# Shaping a nanobody against aspartate dehydrogenase

How does a binder grip a surface made mostly of loops, where a charged carboxylate sits beside small nonpolar side chains? Polar groups need partners when they leave water, while nonpolar ones need a close fit. This site on a bacterial aspartate dehydrogenase poses both problems to a nanobody.

Target sequence: MLNATSPSTEKRGADMFGRKKKTEEPRFPYDPAVHEPVIRSSICTGEKVAGFRDRNGGTLHEIVMIRDYSVYQKFLQTYGLKEEDVKTIY

Starting nanobody: EVQLVESGGGLVEAGGSLRLSCVASGLTYPLISMAWFRQVPGQEREFVSHIRWSGGSTYYADSVKGRFTISRDNAKNAMYLQMNELKPDDTAVYYCAAAQLISPGSPGGGARAFWGQGTQVTVSS

A model of the two together, with the target as the first chain:
């Protein structure tokens, strides 16, 4: 089964950090013309989730919960992003 | 270097039509998609429409559905926006955006967005 076709629904129901697969397999079909890379930071829990926000309507596609900096670095590397490209939202 | 050149903007009466064009040049890798955005001074840039380059799937903001039609010409690396039943609220600078694949060996990975300089559309009441 191809894994990248419905990224917005797959991430909410799973412990993304608990999967053993390597971050080299990007599952989200990132399109920089219509997706904005973001970190969503929860004010209530302090949790941070890296993902992509649609430029149309603002739907957030969650990719990975950031439990430490190494997870964040792998997210950036997987999608070819620099830290300056990623916007924090709340 | 990728360049996007918009054209077709102008002044038109409410209810009228305009057709915007955007031509991409300097491509070294395939296009992934192209899109139209618009911006009114003092406001954030707003999504208008998007077309996937392979397959031609189209997407529209709710505010323009049924009035605007996006299309492409793969041979010319050109995208178009047919704008019908224009309203004063459609007045904005319209920007072309494109996503292009980057060489697999490039630092920074998969794809990058490029933006045009914009073309003014003014709809008078």
């Amino acid at each position: 089964m191809l894994n990248a076709t419905s990224p917005s629904t797959e991430k909410r129901g799973a412990d993304m950090f608990g999967r053993k697969k390597k971050t080299e397999e990007p599952r989200f079909p990132y399109d920089p013309a219509v997706h904005e890379p973001v970190i969503r930071s929860s004010i209530c829990t302090g949790e941070k989730v890296a993902g992509f926000r649609d430029r149309n309507g603002g739907t957030l596609h969650e990719i990975v919960m950031i439990r430490d900096y190494s997870v964040y670095q792998k997210f950036l590397q997987t999608y070819g992003l620099k830290e300056e490209d990623v916007k924090t939202i709340y | 270097e990728v360049q996007l050149v918009e054209s077709g903007g102008g002044l038109v009466e409410a209810g009228g039509s305009l057709r915007l064009s955007c031509v991409a040049s300097g491509l070294t890798y395939p296009l992934i998609s192209m899109a139209w955005f618009r911006q009114v001074p003092g406001q954030e840039r707003e999504f208008v429409s998007h077309i996937r380059w392979s397959g031609g799937s189209t997407y529209y903001a709710d505010s323009v559905k049924g009035r605007f039609t996006i299309s492409r010409d793969n041979a010319k690396n050109a995208m178009y926006l047919q704008m019908n039943e224009l309203k004063p609220d459609d007045t904005a600078v319209y920007y072309c955006a494109a996503a292009q694949l980057i060489s697999p060996g490039s630092p920074g990975g998969g794809a990058r967005a490029f933006w045009g300089q914009g073309t003014q559309v003014t709809v008078s009441s």

All structures and changes in binding here are predictions, not measurements. Numbering runs sequentially along each chain rather than by an antibody scheme. Each candidate mutates the reference, the best nanobody so far, and is compared with it.

## S33D + A99S

Q: Ser33 in CDR1 hydrogen-bonds to target Asp31, and Ala99 in CDR3 rests against target Pro32 and Ala33. Before I order S33D + A99S, is it predicted to hurt binding?

A: Yes, predicted binding suffers, and no reliable pose emerges. Asp33 may repel the target's carboxylate, while Ser99 may bring an unsatisfied hydroxyl into a nonpolar contact.

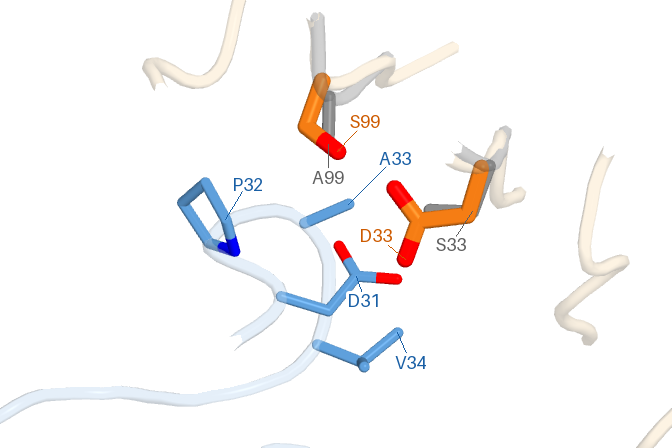
S33D + A99S overlaid on the reference pose, with old side chains gray, new ones orange and target Asp31 to Val34 blue. Dashes in these pictures mark polar contacts in a single prediction; the text follows the consensus of the predictions, so the two can differ.

## S33N + H50Q

Q: Like Ser33, His50 in CDR2 hydrogen-bonds to target Asp31, and it also touches target Val34. Should S33N + H50Q weaken or strengthen the association?

A: It greatly weakens the predicted association, leaving the pose uncertain. Both amides can form hydrogen bonds, so the trouble may lie in reach and geometry.

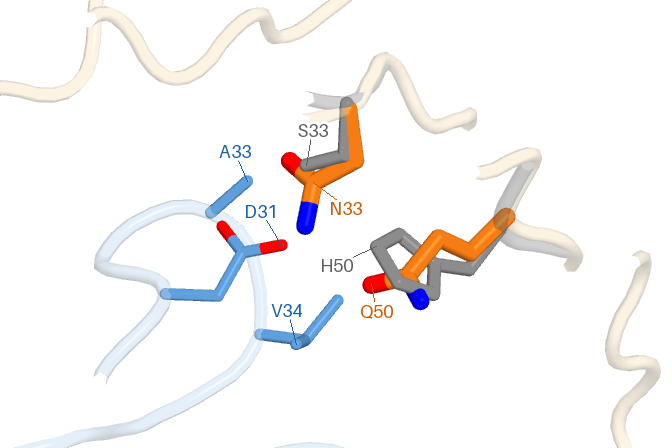
S33N + H50Q overlaid on the reference pose, near target Asp31, Ala33 and Val34.

## G108I + A111L

Q: In CDR3, Gly108 grazes target Tyr79 and Gly80, and Ala111 sits against target Pro32. What is the expected outcome of G108I + A111L?

A: Probably much diminished binding, with no dependable pose. Either branched side chain could crowd the interface, and losing glycine could restrict how the loop turns.

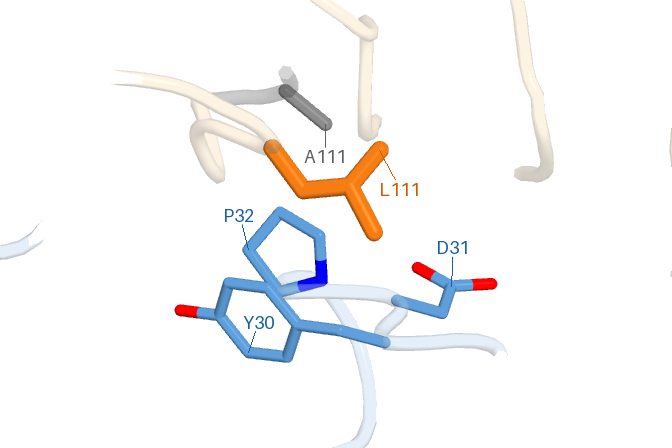
A111L overlaid on the reference pose, near target Tyr30, Asp31 and Pro32.

## A111F + R112L

Q: Binder Ala111 contacts target Pro32, which binder Arg112 only brushes. Is A111F + R112L predicted to outperform the reference?

A: No, it is predicted to underperform badly, and its placement is unresolved. The phenyl ring may be too large, though removing the arginine could also matter.

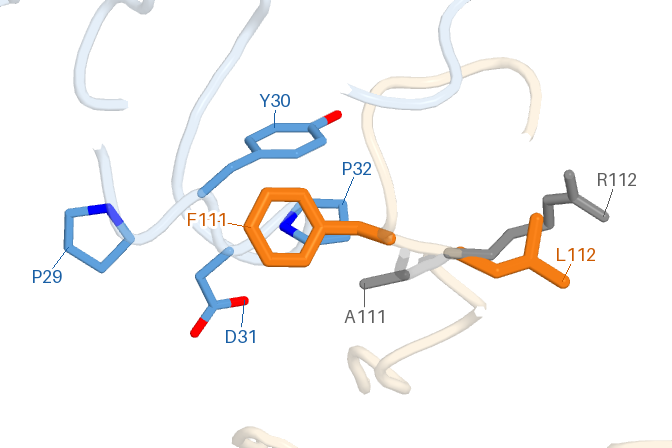
A111F + R112L overlaid on the reference pose, beside target Pro29 to Pro32.

## L101R + A111P

Q: In CDR3, Leu101 has no lasting target contact, while Ala111 meets target Pro32. If L101R + A111P were made, would predicted binding suffer?

A: No, predicted binding improves, and this candidate becomes the reference. Pro111 lies against target Tyr30 as well as Pro32, and binder Gly110 gains a backbone-to-backbone hydrogen bond with target Gly80. The compact proline ring plausibly adds packing while steadying the loop. Arg101 finds no steady partner, but its share cannot be separated.

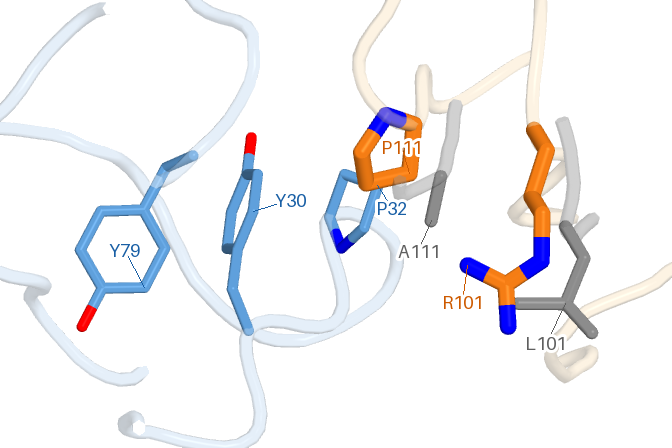
L101R + A111P with target Tyr30, Pro32 and Tyr79.

## A35G + H50P

Q: Ala35 in CDR1 lightly touches target Ala33 and Val34, while binder His50 engages target Asp31 and Val34. Weaker or stronger in prediction: the binder with A35G + H50P?

A: Much weaker in prediction, with no settled pose. Proline cannot donate histidine's hydrogen bond, and either mutation might disturb the underlying strands.

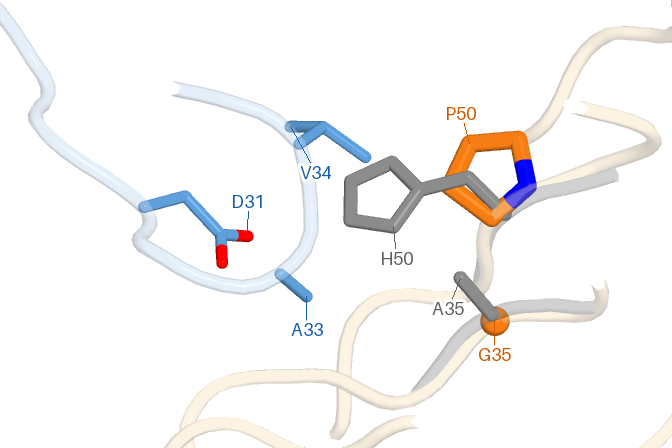
A35G + H50P overlaid on the reference pose, near target Asp31, Ala33 and Val34.

## A35P + G110L

Q: Binder Ala35 skims target Ala33 and Val34, and binder Gly110 bonds to the backbone of target Gly80. Before I order A35P + G110L, is it expected to hurt binding?

A: Yes, expected binding suffers severely, and no trustworthy pose is found. Proline may distort its strand, or leucine may disfavor the turn that presents the CDR3 backbone.

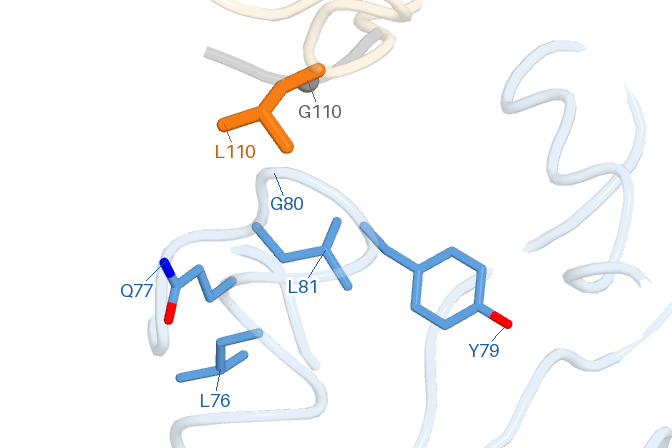
G110L overlaid on the reference pose, near target Tyr79, Gly80 and Leu81.

## H50F + G110Y

Q: Binder His50 and Gly110 hydrogen-bond to target Asp31 and Gly80, respectively. Does H50F + G110Y weaken or strengthen the modelled association?

A: It sharply weakens the modelled association, and the pose is doubtful. Phenylalanine keeps a ring but lacks histidine's polar nitrogens, and tyrosine may strain the loop, so both bonds could be at risk.

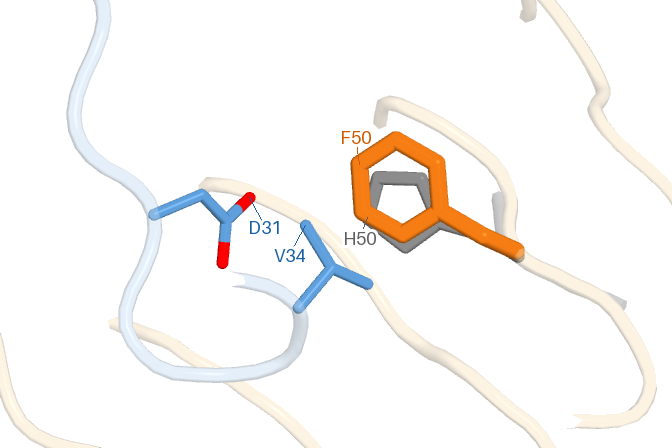
H50F with target Asp31 and Val34.

## R52K + A113P

Q: Arg52 in CDR2 forms a salt bridge with target Asp31, and Ala113 in CDR3 leans on target Pro32. What is the expected outcome of R52K + A113P?

A: Probably diminished binding. The pose shifts, and although Pro113 still meets target Pro32, Lys52 has no stable contact. Positive charge alone may not replace arginine's reach and forked tip, though the proline could also drive the shift.

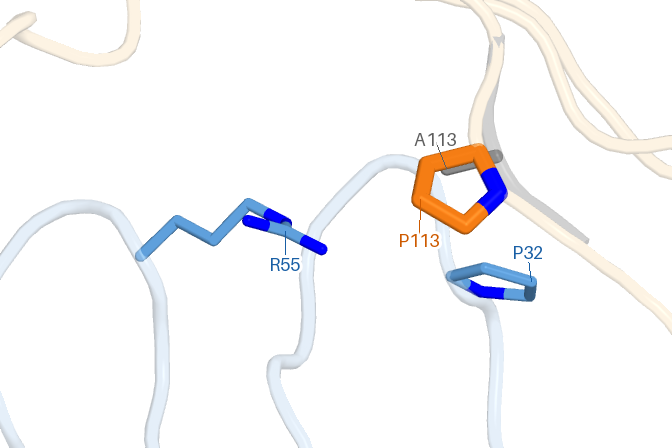
A113P near target Pro32 and Arg55, with the old binder overlaid on the new pose.

## H50W

Q: Binder His50 touches both Asp31 and Val34 of the target. Is H50W predicted to outperform the reference?

A: No, its predicted binding falls far short, with no clear pose. This single mutation shows that position 50 is sensitive in itself. Tryptophan can donate a hydrogen bond, but its larger ring probably cannot fit with the donor aimed at the carboxylate.

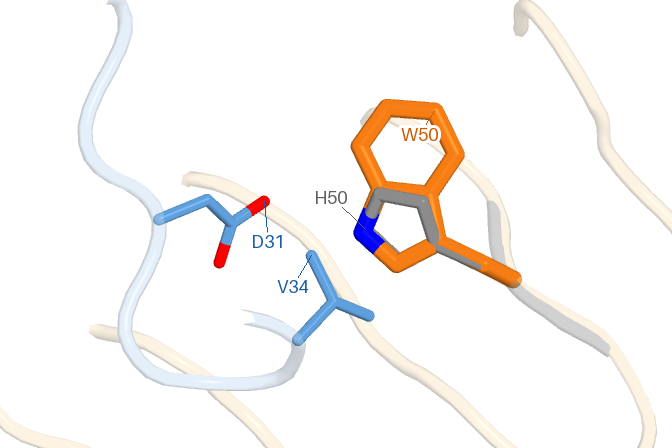
H50W overlaid on the reference pose, near target Asp31 and Val34.

## H50S + A99Y

Q: Binder His50 contacts target Asp31 and Val34, and binder Ala99 contacts target Pro32 and Ala33. If H50S + A99Y were made, would computed binding suffer?

A: Yes, computed binding suffers. In a different pose, Ser50 touches target Ala33 and hydrogen-bonds to its backbone, while Tyr99 rests on target Pro32. These contacts apparently do not make up for the original arrangement.

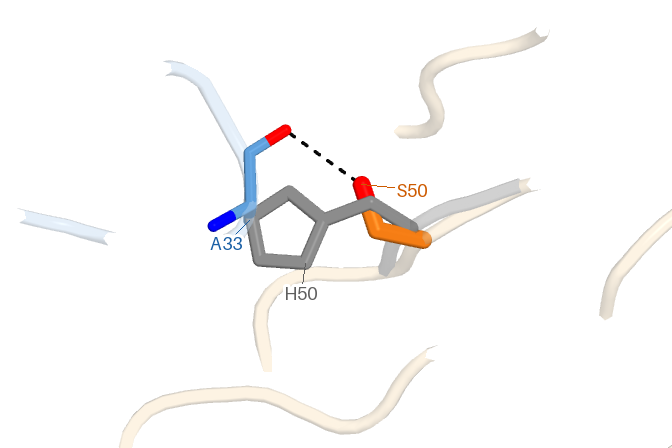
H50S near target Ala33, with the old binder overlaid on the new pose.

## A35L

Q: Binder Ala35 only just reaches target Ala33 and Val34. Weaker or stronger in prediction: the binder with A35L?

A: Far weaker in prediction, with no convincing pose. A light contact need not mean spare room: leucine probably collides with the target or with neighboring binder side chains.

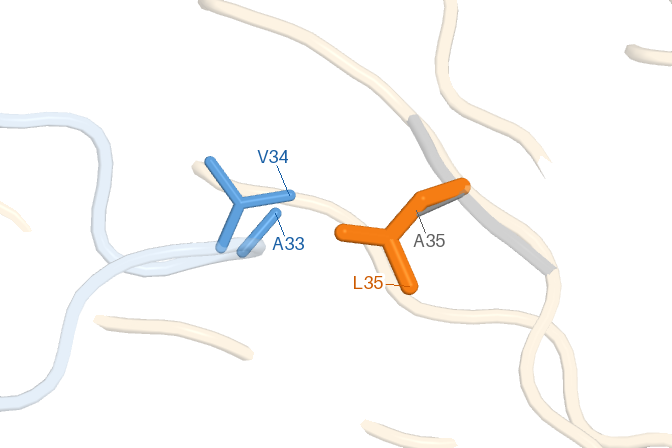
A35L overlaid on the reference pose, near target Ala33 and Val34.

## S33G + G110R

Q: Binder Ser33 hydrogen-bonds to target Asp31, and binder Gly110 to target Gly80. Before I order S33G + G110R, is it predicted to hurt binding?

A: Yes, predicted binding suffers greatly, and the pose is unreliable. Glycine removes the serine hydroxyl, while arginine may crowd the CDR3 turn. Either could account for the loss.

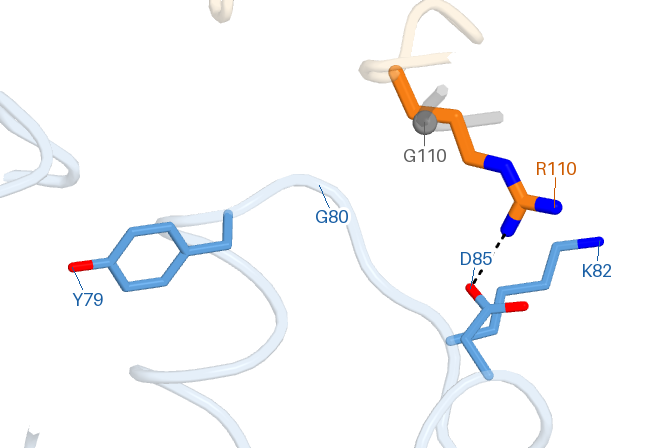
G110R with target Tyr79, Gly80, Lys82 and Asp85.

## A113L

Q: Binder Ala113 sets its methyl group against target Pro32. Should A113L weaken or strengthen the association?

A: It strengthens the predicted association and joins the reference. Leu113 covers target Ala33 as well as Pro32. Elsewhere, Tyr59 in CDR2 now presses against target Asn56 and hydrogen-bonds to it. The longer nonpolar side chain likely fills available space and helps seat the binder.

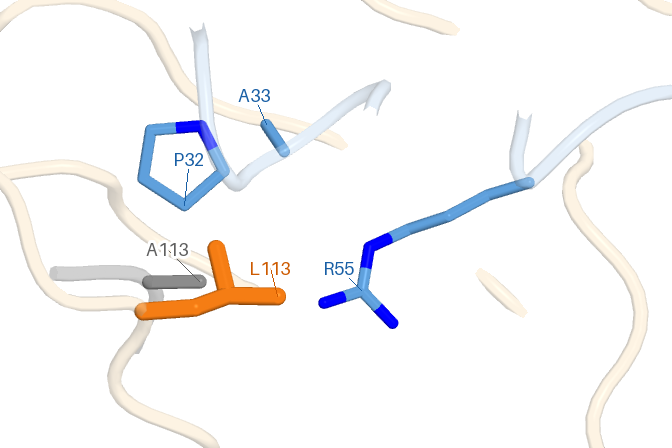
A113L with target Pro32, Ala33 and Arg55.

## P30G

Q: Pro30 in CDR1 makes no persistent target contact. What is the expected outcome of P30G?

A: Probably unchanged binding, so the reference keeps proline. Gly30 is likewise unengaged, which suggests that the interface depends little on this side chain.

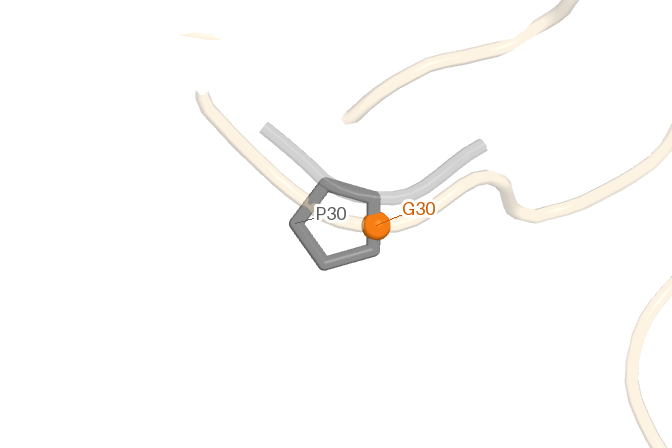
P30G, with no target residue close enough to draw.

## S54D + I102G

Q: Neither Ser54 in CDR2 nor Ile102 in CDR3 consistently touches the target. Is S54D + I102G predicted to outperform the reference?

A: Yes, it outperforms in prediction, and both mutations are carried forward. Neither new residue makes a steady contact. Binder Arg112 loses an unfavorable approach to target Lys82, but also a salt bridge with target Asp85, and binder Phe47 loses contact with target Val34. These changes do not clearly explain the gain.

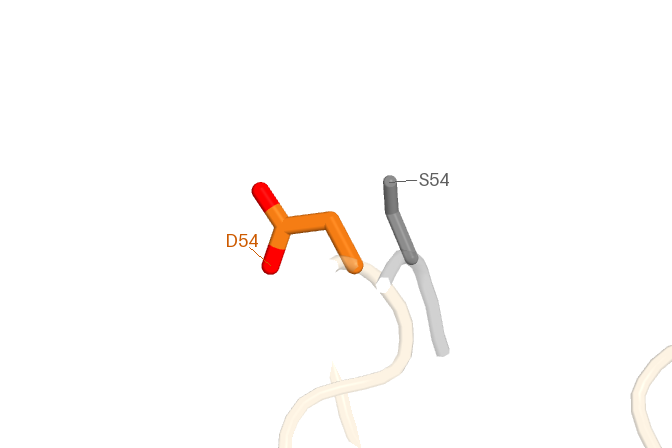
S54D, with no target residue near enough to show.

## A35T + Y59L

Q: Binder Ala35 grazes target Ala33, while binder Tyr59 both touches and hydrogen-bonds to target Asn56. If A35T + Y59L were made, would predicted binding suffer?

A: Yes, predicted binding drops. Thr35 still only grazes target Ala33, but Leu59 lets go of the target, and framework Phe37 loses contact with target Arg55. Losing tyrosine's ring and hydroxyl is a plausible cause, although threonine may contribute.

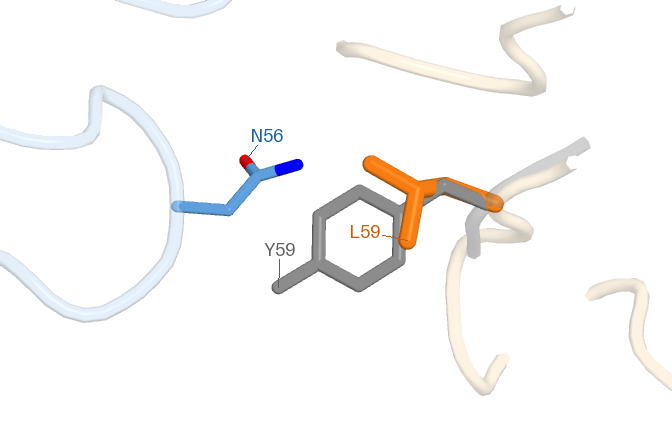
Y59L with target Asn56.

## Q100E

Q: Gln100 in CDR3 has no regular partner on the target. Weaker or stronger in prediction: the binder with Q100E?

A: Neither: predicted binding is about the same, and the reference stands. Glu100 also lacks a partner, so its charge probably matters little to the interface.

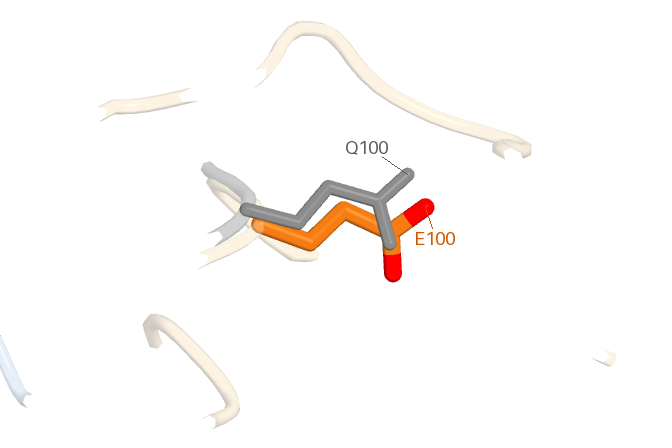
Q100E, with no target residue within drawing range.

## What this target wants from a binder

The best design carries S54D + L101R + I102G + A111P + A113L. It is predicted to bind far better than the starting nanobody, with moderate confidence in the modelled interface.

Final sequence: EVQLVESGGGLVEAGGSLRLSCVASGLTYPLISMAWFRQVPGQEREFVSHIRWDGGSTYYADSVKGRFTISRDNAKNAMYLQMNELKPDDTAVYYCAAAQRGSPGSPGGGPRLFWGQGTQVTVSS

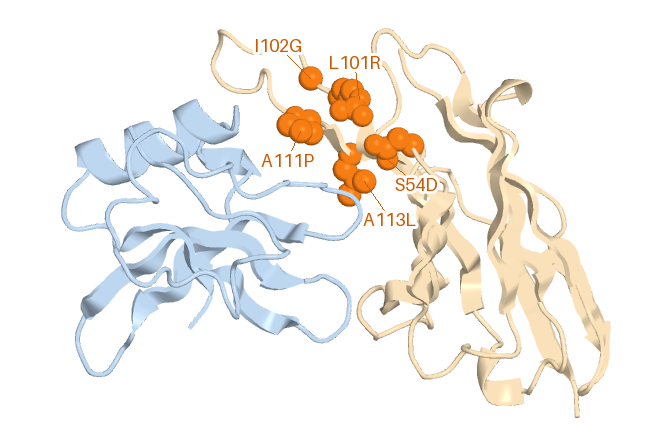
The final complex, with the target pale blue, the binder pale orange and side chains that differ from the start as orange spheres.

The predictions favor surrounding target Asp31 with well-placed donors: the binder's Ser33 hydroxyl, His50 imidazole and Arg52 guanidinium, with Ile32 packed alongside. Every candidate that alters one of these donors fares worse, though only His50 is changed alone.

Around target Pro32, they favor nonpolar side chains sized to each binder position: small Ala99, compact Pro111 and longer Leu113. On one flank, binder Gly108, Gly109 and Gly110 offer backbone hydrogen bonds to target Gly80. On another, binder aromatics make the contacts, with Phe37 against target Arg55, and Phe47 and Tyr59 against target Asn56.

The predictions argue against bulk at binder position 35 and against replacing His50. More tentatively, since the evidence comes from paired mutations, they discourage large side chains at 99, 108, 110 and 111, and the loss of Tyr59.